# A nanobody against a tetratricopeptide repeat protein, change by change

Our target is a tetratricopeptide repeat-containing protein from Bilateria, possibly just one domain of it: MEGKELKATLKLARDAIRAKEYKETLKHCKSILKHDKSNYNALVFVGVAAEGLEQPEQAIAAYRKATDIAPEQGLAWQGLCSFYEKADKEAYKADLAMVYEKLMHLCSE

Our starting binder is a nanobody: QVQLQESGGGLVQAGGSLRLSCAASGNISNIDRMGWYRQAPGKEREFVAAISRGGITAYADSVKGRFTISRDNAKNTVYLQMNSLKPEDTAVYYCASIASGYWGQGTQVTVSS

Predicted starting complex, target first:
């Protein structure tokens, strides 16, 4: 899956997110990730969909993999930030501080 | 276009307290998370504290228990209450909108022994 087909499938996943159809989002993202395991946008969309489906472990795993693939891109860091803030757990406070520091460094450039 | 203006810096004896303020103005709809950062001469800028729109806070270990970040969303103002100040806290303190990339010009805090 490359070129026009990839762009079309990413658009379908984004449209499904806007419609809050998170299972449909995951279907499109899985199709992309089967052929490109390191697709940044697909991993971010998996994170958003997993949050919408109340699957926090899958959401964290997807966002973290996206930050490993493209640490200079802000979307996955913003996803982690929102996730840790919403969870509001003491266990996540150190991670949240690190994410705030990372987001600051990305914005200072 | 957002402007951030810090105030409340100054000279204080070790063990003393200061309260910094950061007022946001302009197109503030893009402002969610606010933070305080500091830079001492010859050192890299470091994270101090952050607060989300919803009031979730996080602190650097070096200030935890001594500093308190708070915000007044109606006034678009963020505060940093600094207690038990040490000479090591001497720095220029910057207010920033995290993720949005807006910075204040900084306010000097000097802690004398």
């Amino acid at each position: 899956m490359e070129g026009k087909e990839l762009k079309a499938t990413l658009k379908l996943a984004r449209d499904a997110i806007r419609a809050k159809e998170y299972k449909e989002t995951l279907k499109h993202c899985k199709s992309i990730l089967k052929h490109d395991k390191s697709n940044y946008n697909a991993l971010v969309f998996v994170g958003v969909a997993a949050e919408g489906l109340e699957q926090p472990e899958q959401a964290i795993a997807a966002y973290r993999k996206a930050t490993d693939i493209a640490p200079e891109q802000g979307l996955a860091w913003q996803g982690l930030c929102s996730f840790y803030e919403k969870a509001d757990k003491e266990a996540y406070k150190a991670d949240l501080a690190m994410v705030y520091e990372k987001l600051m460094h990305l914005c200072s450039e | 276009q957002v402007q951030l203006q810090e105030s409340g810096g100054g000279l204080v004896q070790a063990g003393g307290s200061l309260r910094l303020s950061c007022a946001a103005s302009g197109n503030i709809s893009n402002i969610d998370r606010m933070g305080w950062y500091r830079q001492a001469p010859g050192k890299e800028r470091e994270f101090v504290a952050a607060i989300s729109r919803g009031g979730i806070t996080a602190y650097a270990d070096s200030v935890k228990g001594r500093f308190t970040i708070s915000r007044d969303n109606a006034k678009n103002t963020v505060y940093l209450q600094m207690n038990s100040l040490k000479p090591e806290d001497t720095a220029v303190y910057y207010c920033a909108s995290i993720a949005s990339g807006y910075w204040g010009q900084g306010t000097q805090v000097t802690v004398s022994s």

The site is largely helical. It offers the target's acidic Glu85 and Asp88, and a more hydrophobic stretch with Ala97, Tyr100, Leu103 and Met104. We number sequentially along each chain, without an antibody numbering scheme. Every structure and binding outcome here is a computer prediction, and none has been measured.

## I98L

We begin in CDR3, where Ile98 rests against the target's Tyr100 and Leu103, and swap it for leucine. The predicted call: no real difference. Leu98 keeps Tyr100 and lets go of Leu103, so that contact seems dispensable here. The starting sequence remains the best design so far.

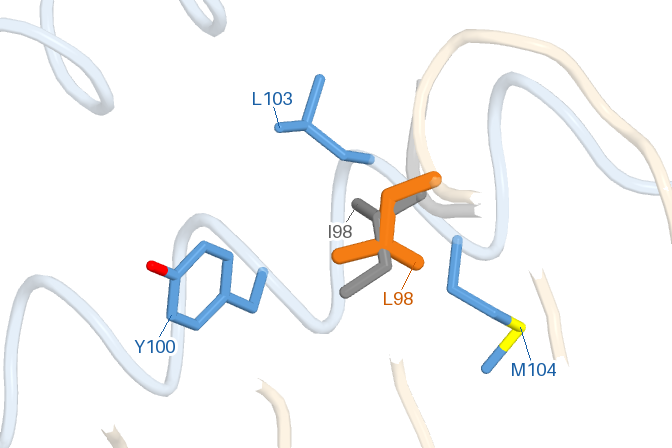
I98L near the target's Tyr100, Leu103 and Met104, with the old side chain gray, the new one orange and target residues blue. Dashes in these pictures mark polar contacts in a single prediction; the description keeps to bonds found in a majority of the models.

## A58N and I98L

Now we pair that leucine with asparagine in place of CDR2's Ala58, which touches the target's Ala97 and Tyr100. Once both are introduced, the predicted interaction weakens sharply. No reliable pose emerges. Since I98L alone is neutral, suspicion falls on Asn58 in this particular sequence, or on the pairing. We keep neither.

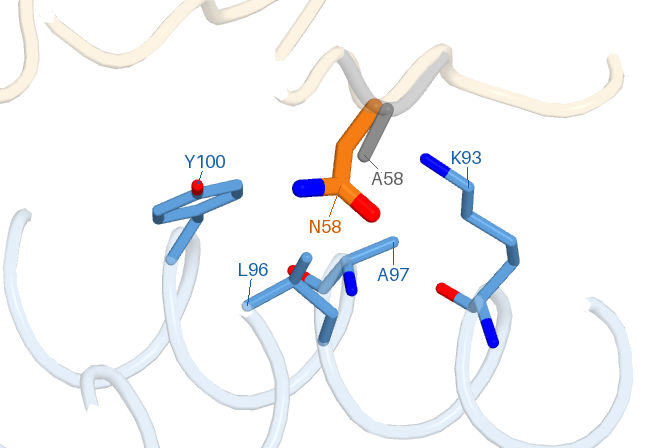
A58N, laid onto the earlier design's pose, beside the target's Leu96, Ala97 and Tyr100.

## R33F

Arg33, in CDR1, lies against the target's Cys81, Glu85 and Tyr100, hydrogen-bonds to Ser82 and forms a salt bridge with Glu85. With phenylalanine here, the binder is expected to bind far less readily. Its placement becomes uncertain, plausibly because the ring can replace neither polar interaction. Arginine stays.

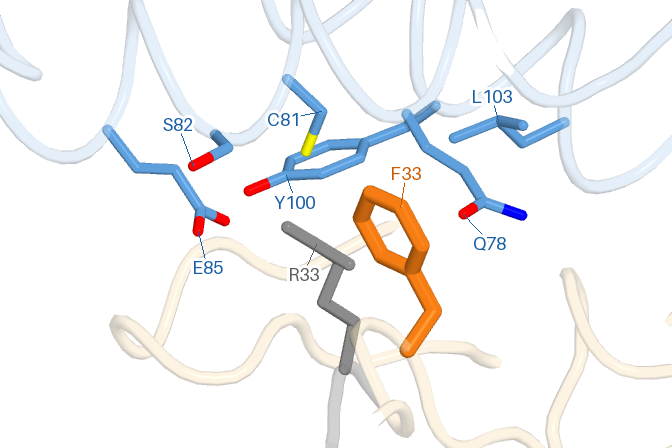
R33F among the target's Cys81, Ser82, Glu85 and Tyr100.

## R33I

What about isoleucine for that same salt-bridging arginine? The predicted call: worse. Ile33 touches only the target's Tyr100, and the binder shifts. Its Phe47 and Ala50 leave Tyr100 while Ser52 arrives, Ile56 trades Asp88 for Lys89, and Tyr37 reaches the target's Ser108. Arginine's polar contacts probably help fix the pose, and we retain it.

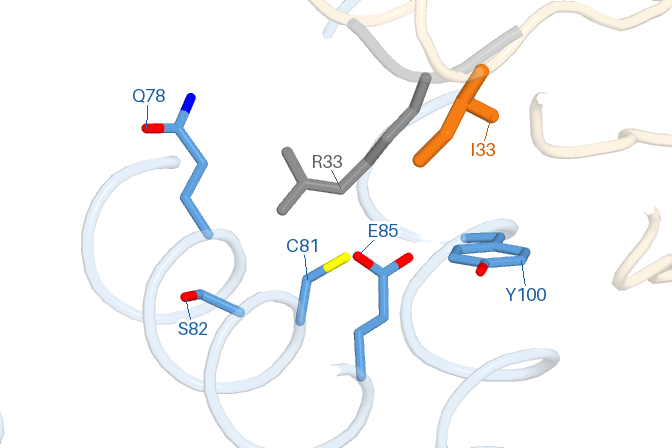
R33I with the target's Cys81, Ser82, Glu85 and Tyr100.

## I56K

Ile56, in CDR2, leans on the target's Glu85 and Asp88. Once lysine takes its place, the modelled interaction weakens. Despite its complementary charge, Lys56 only grazes Glu85, and the binder's Ala58 loses the target's Ala97. Compact packing may matter more than charge here, so we set this mutant aside.

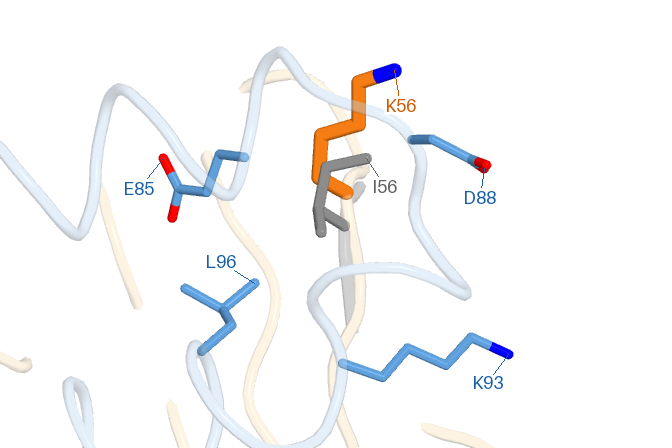
I56K near the target's Glu85, Asp88 and Lys93.

## A50G

Ala50, also in CDR2, sits against the target's Tyr100. Trimmed to glycine, the binder is predicted to bind more readily. Gly50 hardly meets the tyrosine, while the binder's Ala99 picks up the target's Leu103. Removing a methyl group may give the ring room to settle. This becomes the best design so far.

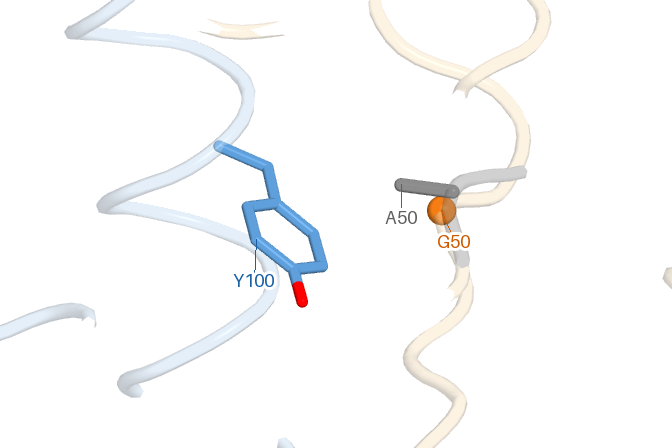
A50G beside the target's Tyr100.

## G35I

Gly35, in CDR1, has no consistent contact with the target, and we change it to isoleucine. The computed call: better.

Ile35 reaches the target's Met104, as does the binder's Phe47, and Arg45 regains a starting hydrogen bond to the target's Ser108. In exchange, the binder gives up Tyr37's hydrogen bond to the Tyr100 backbone, Ile98's contact with Tyr100 and Ala99's with Leu103. Filling space beside a hydrophobic methionine likely outweighs those losses. We carry G35I forward with A50G.

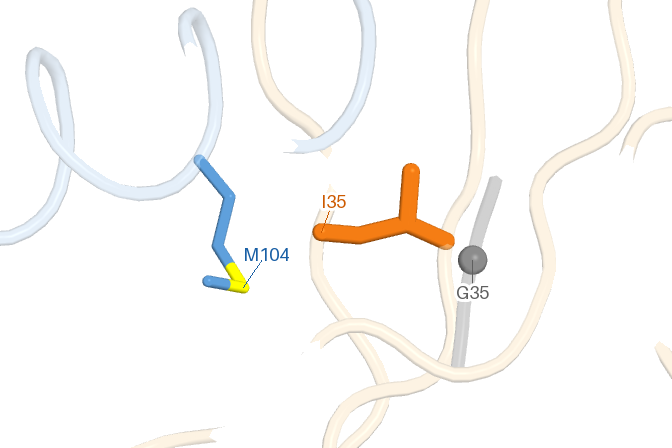
G35I beside the target's Met104.

## A58F

In the best design so far, Ala58 nestles against the target's Leu96, Ala97 and Tyr100. Once phenylalanine is introduced, the predicted interaction weakens greatly. Phe58 keeps all three neighbors, and the binder's Ile35 and Ile98 reach Tyr100, but its Phe47 loses Ala97 and Tyr100. The new ring seems to crowd out an existing one, so we discard it.

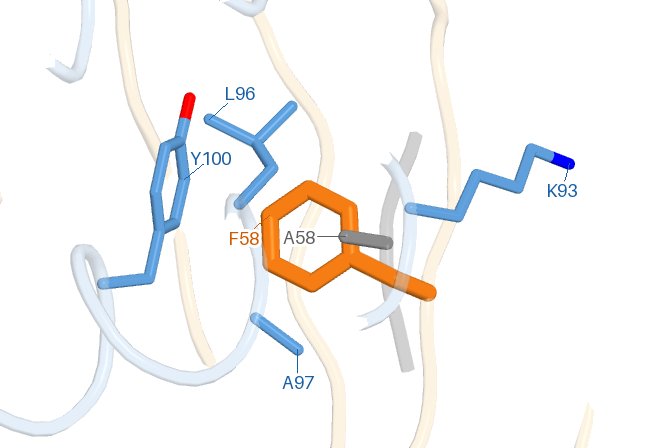
A58F against the target's Leu96, Ala97 and Tyr100.

## A58Y

Next, tyrosine replaces that alanine on the target's Leu96, Ala97 and Tyr100. This mutant is expected to bind far less readily. It has no dependable pose to inspect, though excess bulk is again a reasonable guess. Alanine stays.

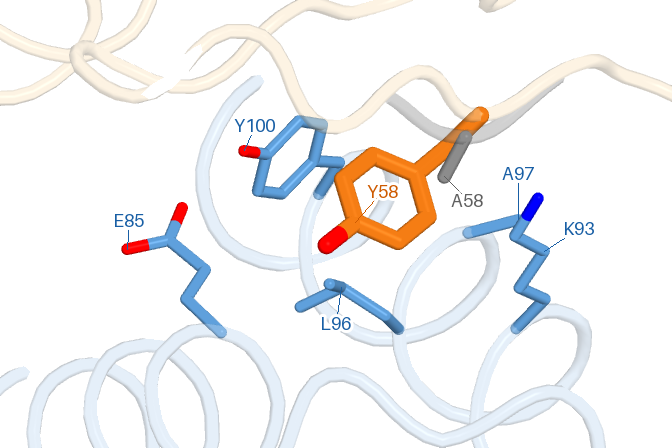
A58Y near the target's Lys93, Leu96, Ala97 and Tyr100.

## G50S and A58M

Here serine replaces Gly50, which just brushes the target's Tyr100, and methionine replaces Ala58 on the same patch as before. The predicted call: much worse. The binder finds no convincing placement. Both changes add volume around the tyrosine, but we cannot apportion the blame, and we take neither forward.

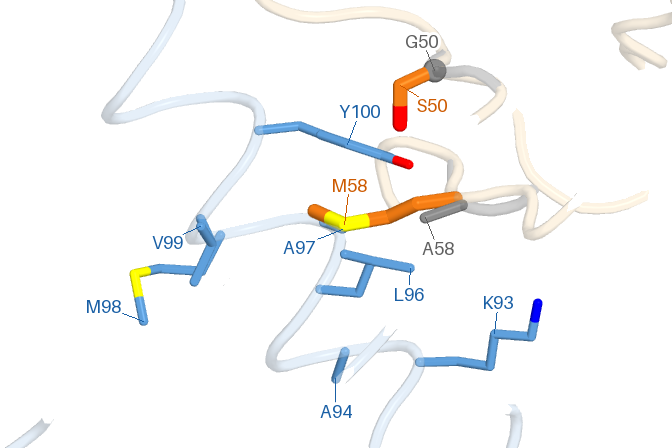
G50S and A58M, laid onto the earlier design's pose, near the target's Leu96, Ala97 and Tyr100.

## S52E

Ser52, in CDR2, touches the target's Glu85. Once it becomes glutamate, the computed interaction weakens. The contact persists, but now brings a larger, negative side chain against another acid. Repulsion and crowding are both plausible, and we keep serine.

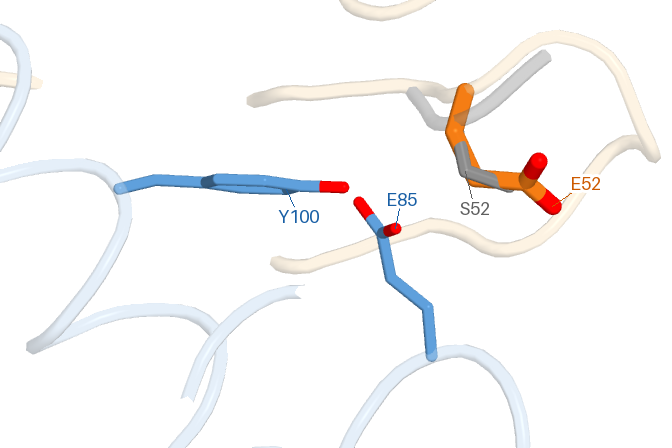
S52E with the target's Glu85 and Tyr100.

## G54D

Gly54, further along CDR2, makes no lasting contact with the target. With aspartate there, the binder is predicted to bind about as before. Asp54 also stays clear, which probably explains why its charge matters so little. The best design so far is unchanged.

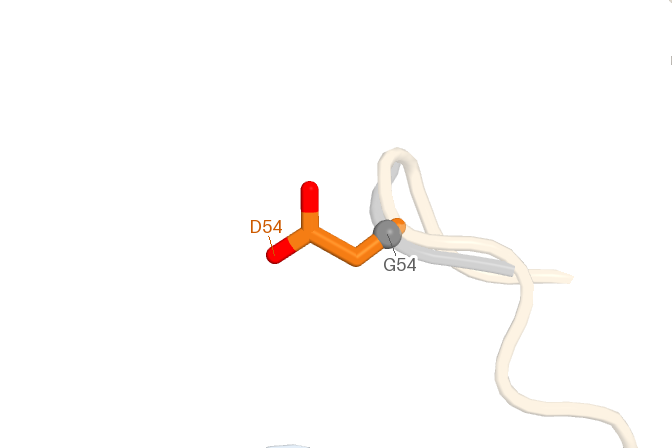
G54D, with no target residue close enough to be drawn.

## T57Y

The binder's Thr57 hydrogen-bonds through its backbone to the target's Lys93, and we try tyrosine. The modelled call: about the same. That bond survives, as a backbone bond can when the side chain changes. The binder's Arg45 loses its bond to the target's Ser108 at little apparent cost. We stay with threonine.

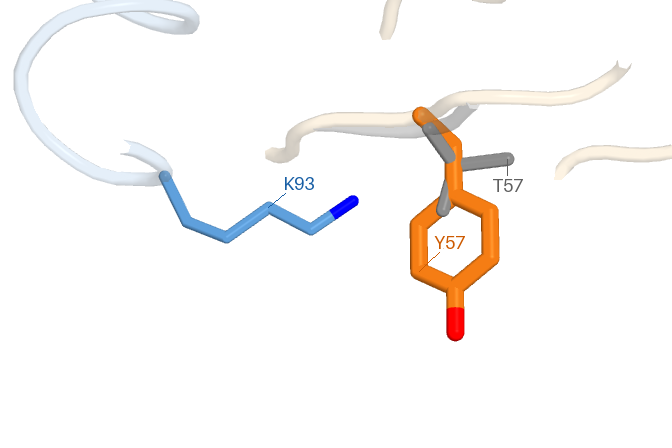
T57Y beside the target's Lys93.

## R33N

We return to Arg33, now touching the target's Cys81 and Tyr100 and salt-bridged to Glu85. Once asparagine is introduced, the predicted interaction weakens. Asn33 hydrogen-bonds to Glu85 and keeps Tyr100, which the binder's Ile35 and Ile98 also reach, but it loses Cys81. A short, neutral amide apparently cannot match arginine's reach and charge, so we drop it.

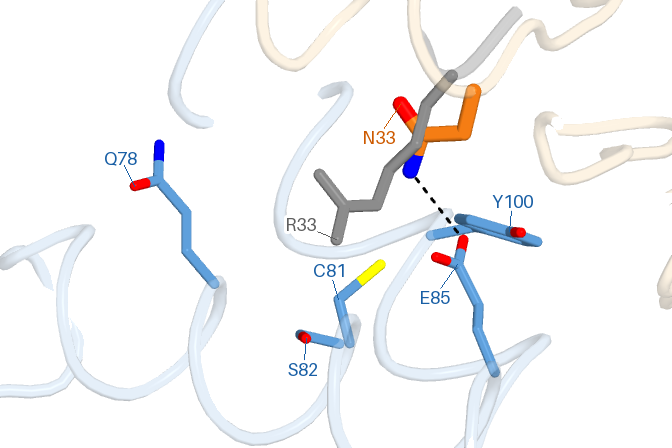
R33N among the target's Cys81, Ser82, Glu85 and Tyr100.

## T57A and A58N

Alanine replaces Thr57, the backbone partner of the target's Lys93, and asparagine replaces Ala58 on Leu96, Ala97 and Tyr100. This mutant is expected to bind much as before.

Both positions keep their contacts. The binder's Ile35 and Ile98 meet the target's Tyr100, Ser52 gains a backbone hydrogen bond with it, and Ile56 loses the target's Glu85. So Asn58 can be tolerated, perhaps thanks to Ala57, Gly50, Ile35 or the absence of Leu98. We adopt neither change.

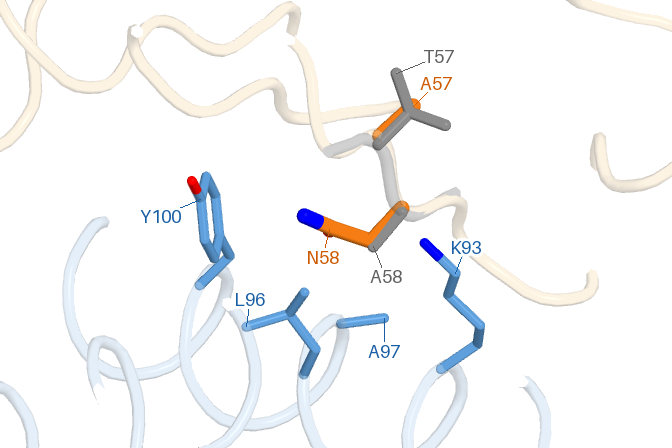
T57A and A58N along the target's Lys93, Leu96, Ala97 and Tyr100.

## S52V

Now valine stands in for Ser52, next to the target's Glu85. The predicted call: far worse. Val52 still touches Glu85, but the binder's Ile56 no longer does. This spot may need something small and polar, although the contacts hardly explain so large a drop. Serine stays.

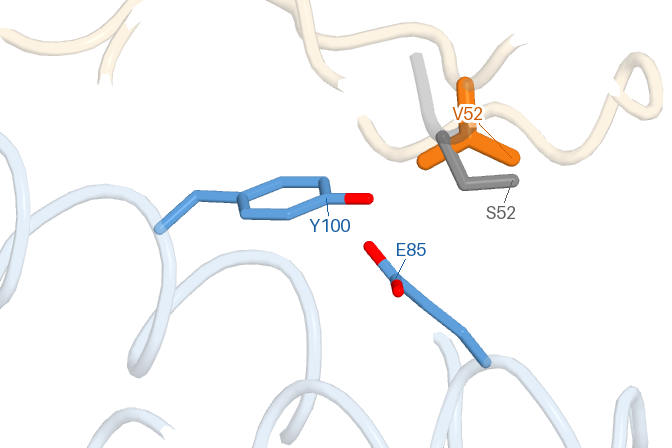
S52V with the target's Glu85 and Tyr100.

## I56V and A99T

We shorten Ile56, on the target's Glu85 and Asp88, to valine, and put threonine at CDR3's Ala99, which currently has no steady partner. Once both are introduced, the computed interaction strengthens. Val56 keeps both acids, Thr99 stays out of contact, and the binder's Ile35 and Ile98 gain the target's Tyr100. Those gains also occur in mutants that fare worse, so they don't settle the reason, and neither change can be credited alone. The pair joins the best design so far.

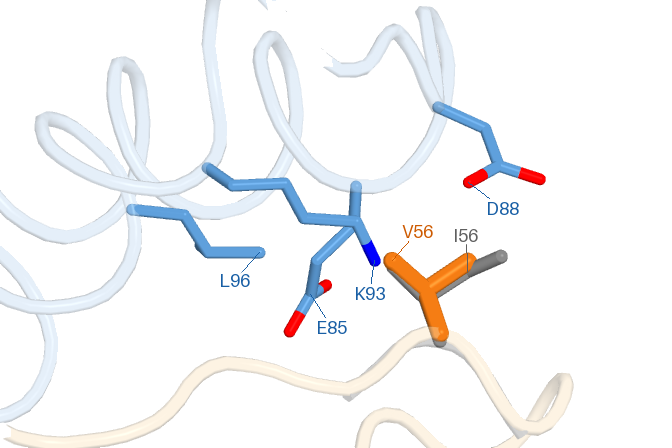
I56V near the target's Glu85, Asp88 and Lys93.

## A58H

Histidine takes the place of Ala58, still against the target's Leu96, Ala97 and Tyr100. The binder is now predicted to bind far less readily. His58 holds those contacts and the binder's Arg33 adds packing against the target's Glu85, but Phe47 comes away from the target's Met104. Again, a ring here seems to disturb Phe47, and we keep alanine.

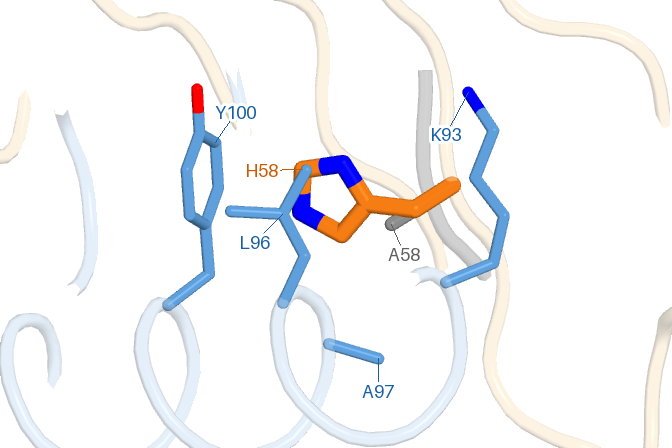
A58H against the target's Leu96, Ala97 and Tyr100.

## What this target wants

The best design overall carries G35I, A50G, I56V and A99T. It is predicted to bind far better than the start, with a confidently modelled interface.

Here is its sequence: QVQLQESGGGLVQAGGSLRLSCAASGNISNIDRMIWYRQAPGKEREFVAGISRGGVTAYADSVKGRFTISRDNAKNTVYLQMNSLKPEDTAVYYCASITSGYWGQGTQVTVSS

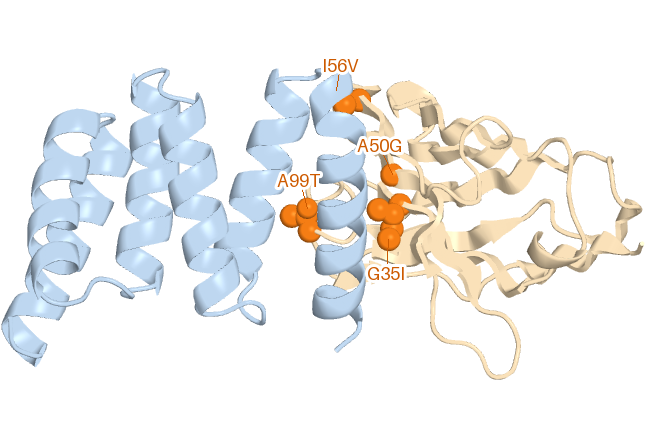
The whole final complex, with the target pale blue, the binder pale orange and side chains that differ from the start as orange spheres.

The predictions favor a hydrophobic surface around the target's Tyr100 and Met104. The binder's Ile35 and framework Phe47 touch both, Tyr37 adds to the Met104 contact, and Ile98 spans the target's Tyr100, Leu103 and Cys107. Close to that tyrosine, they favor small binder residues: glycine at 50 and alanine at 58.

At the target's acidic edge, they favor arginine at binder position 33, pairing with Glu85 and hydrogen-bonding to Ser82. Beside it go a small, polar serine at 52 and a compact, branched side chain at 56, where valine is tested only together with Thr99. The binder's Arg45 bonds to the target's Ser108, and the backbone at 57 to Lys93. Binder positions 54 and 57 tolerate the changes tried, as does 98 with leucine alone.

What the predictions tell us to avoid in the binder is replacing Arg33, putting a ring at 58, using glutamate or valine at 52, and relying on lysine at 56 just because acids lie nearby.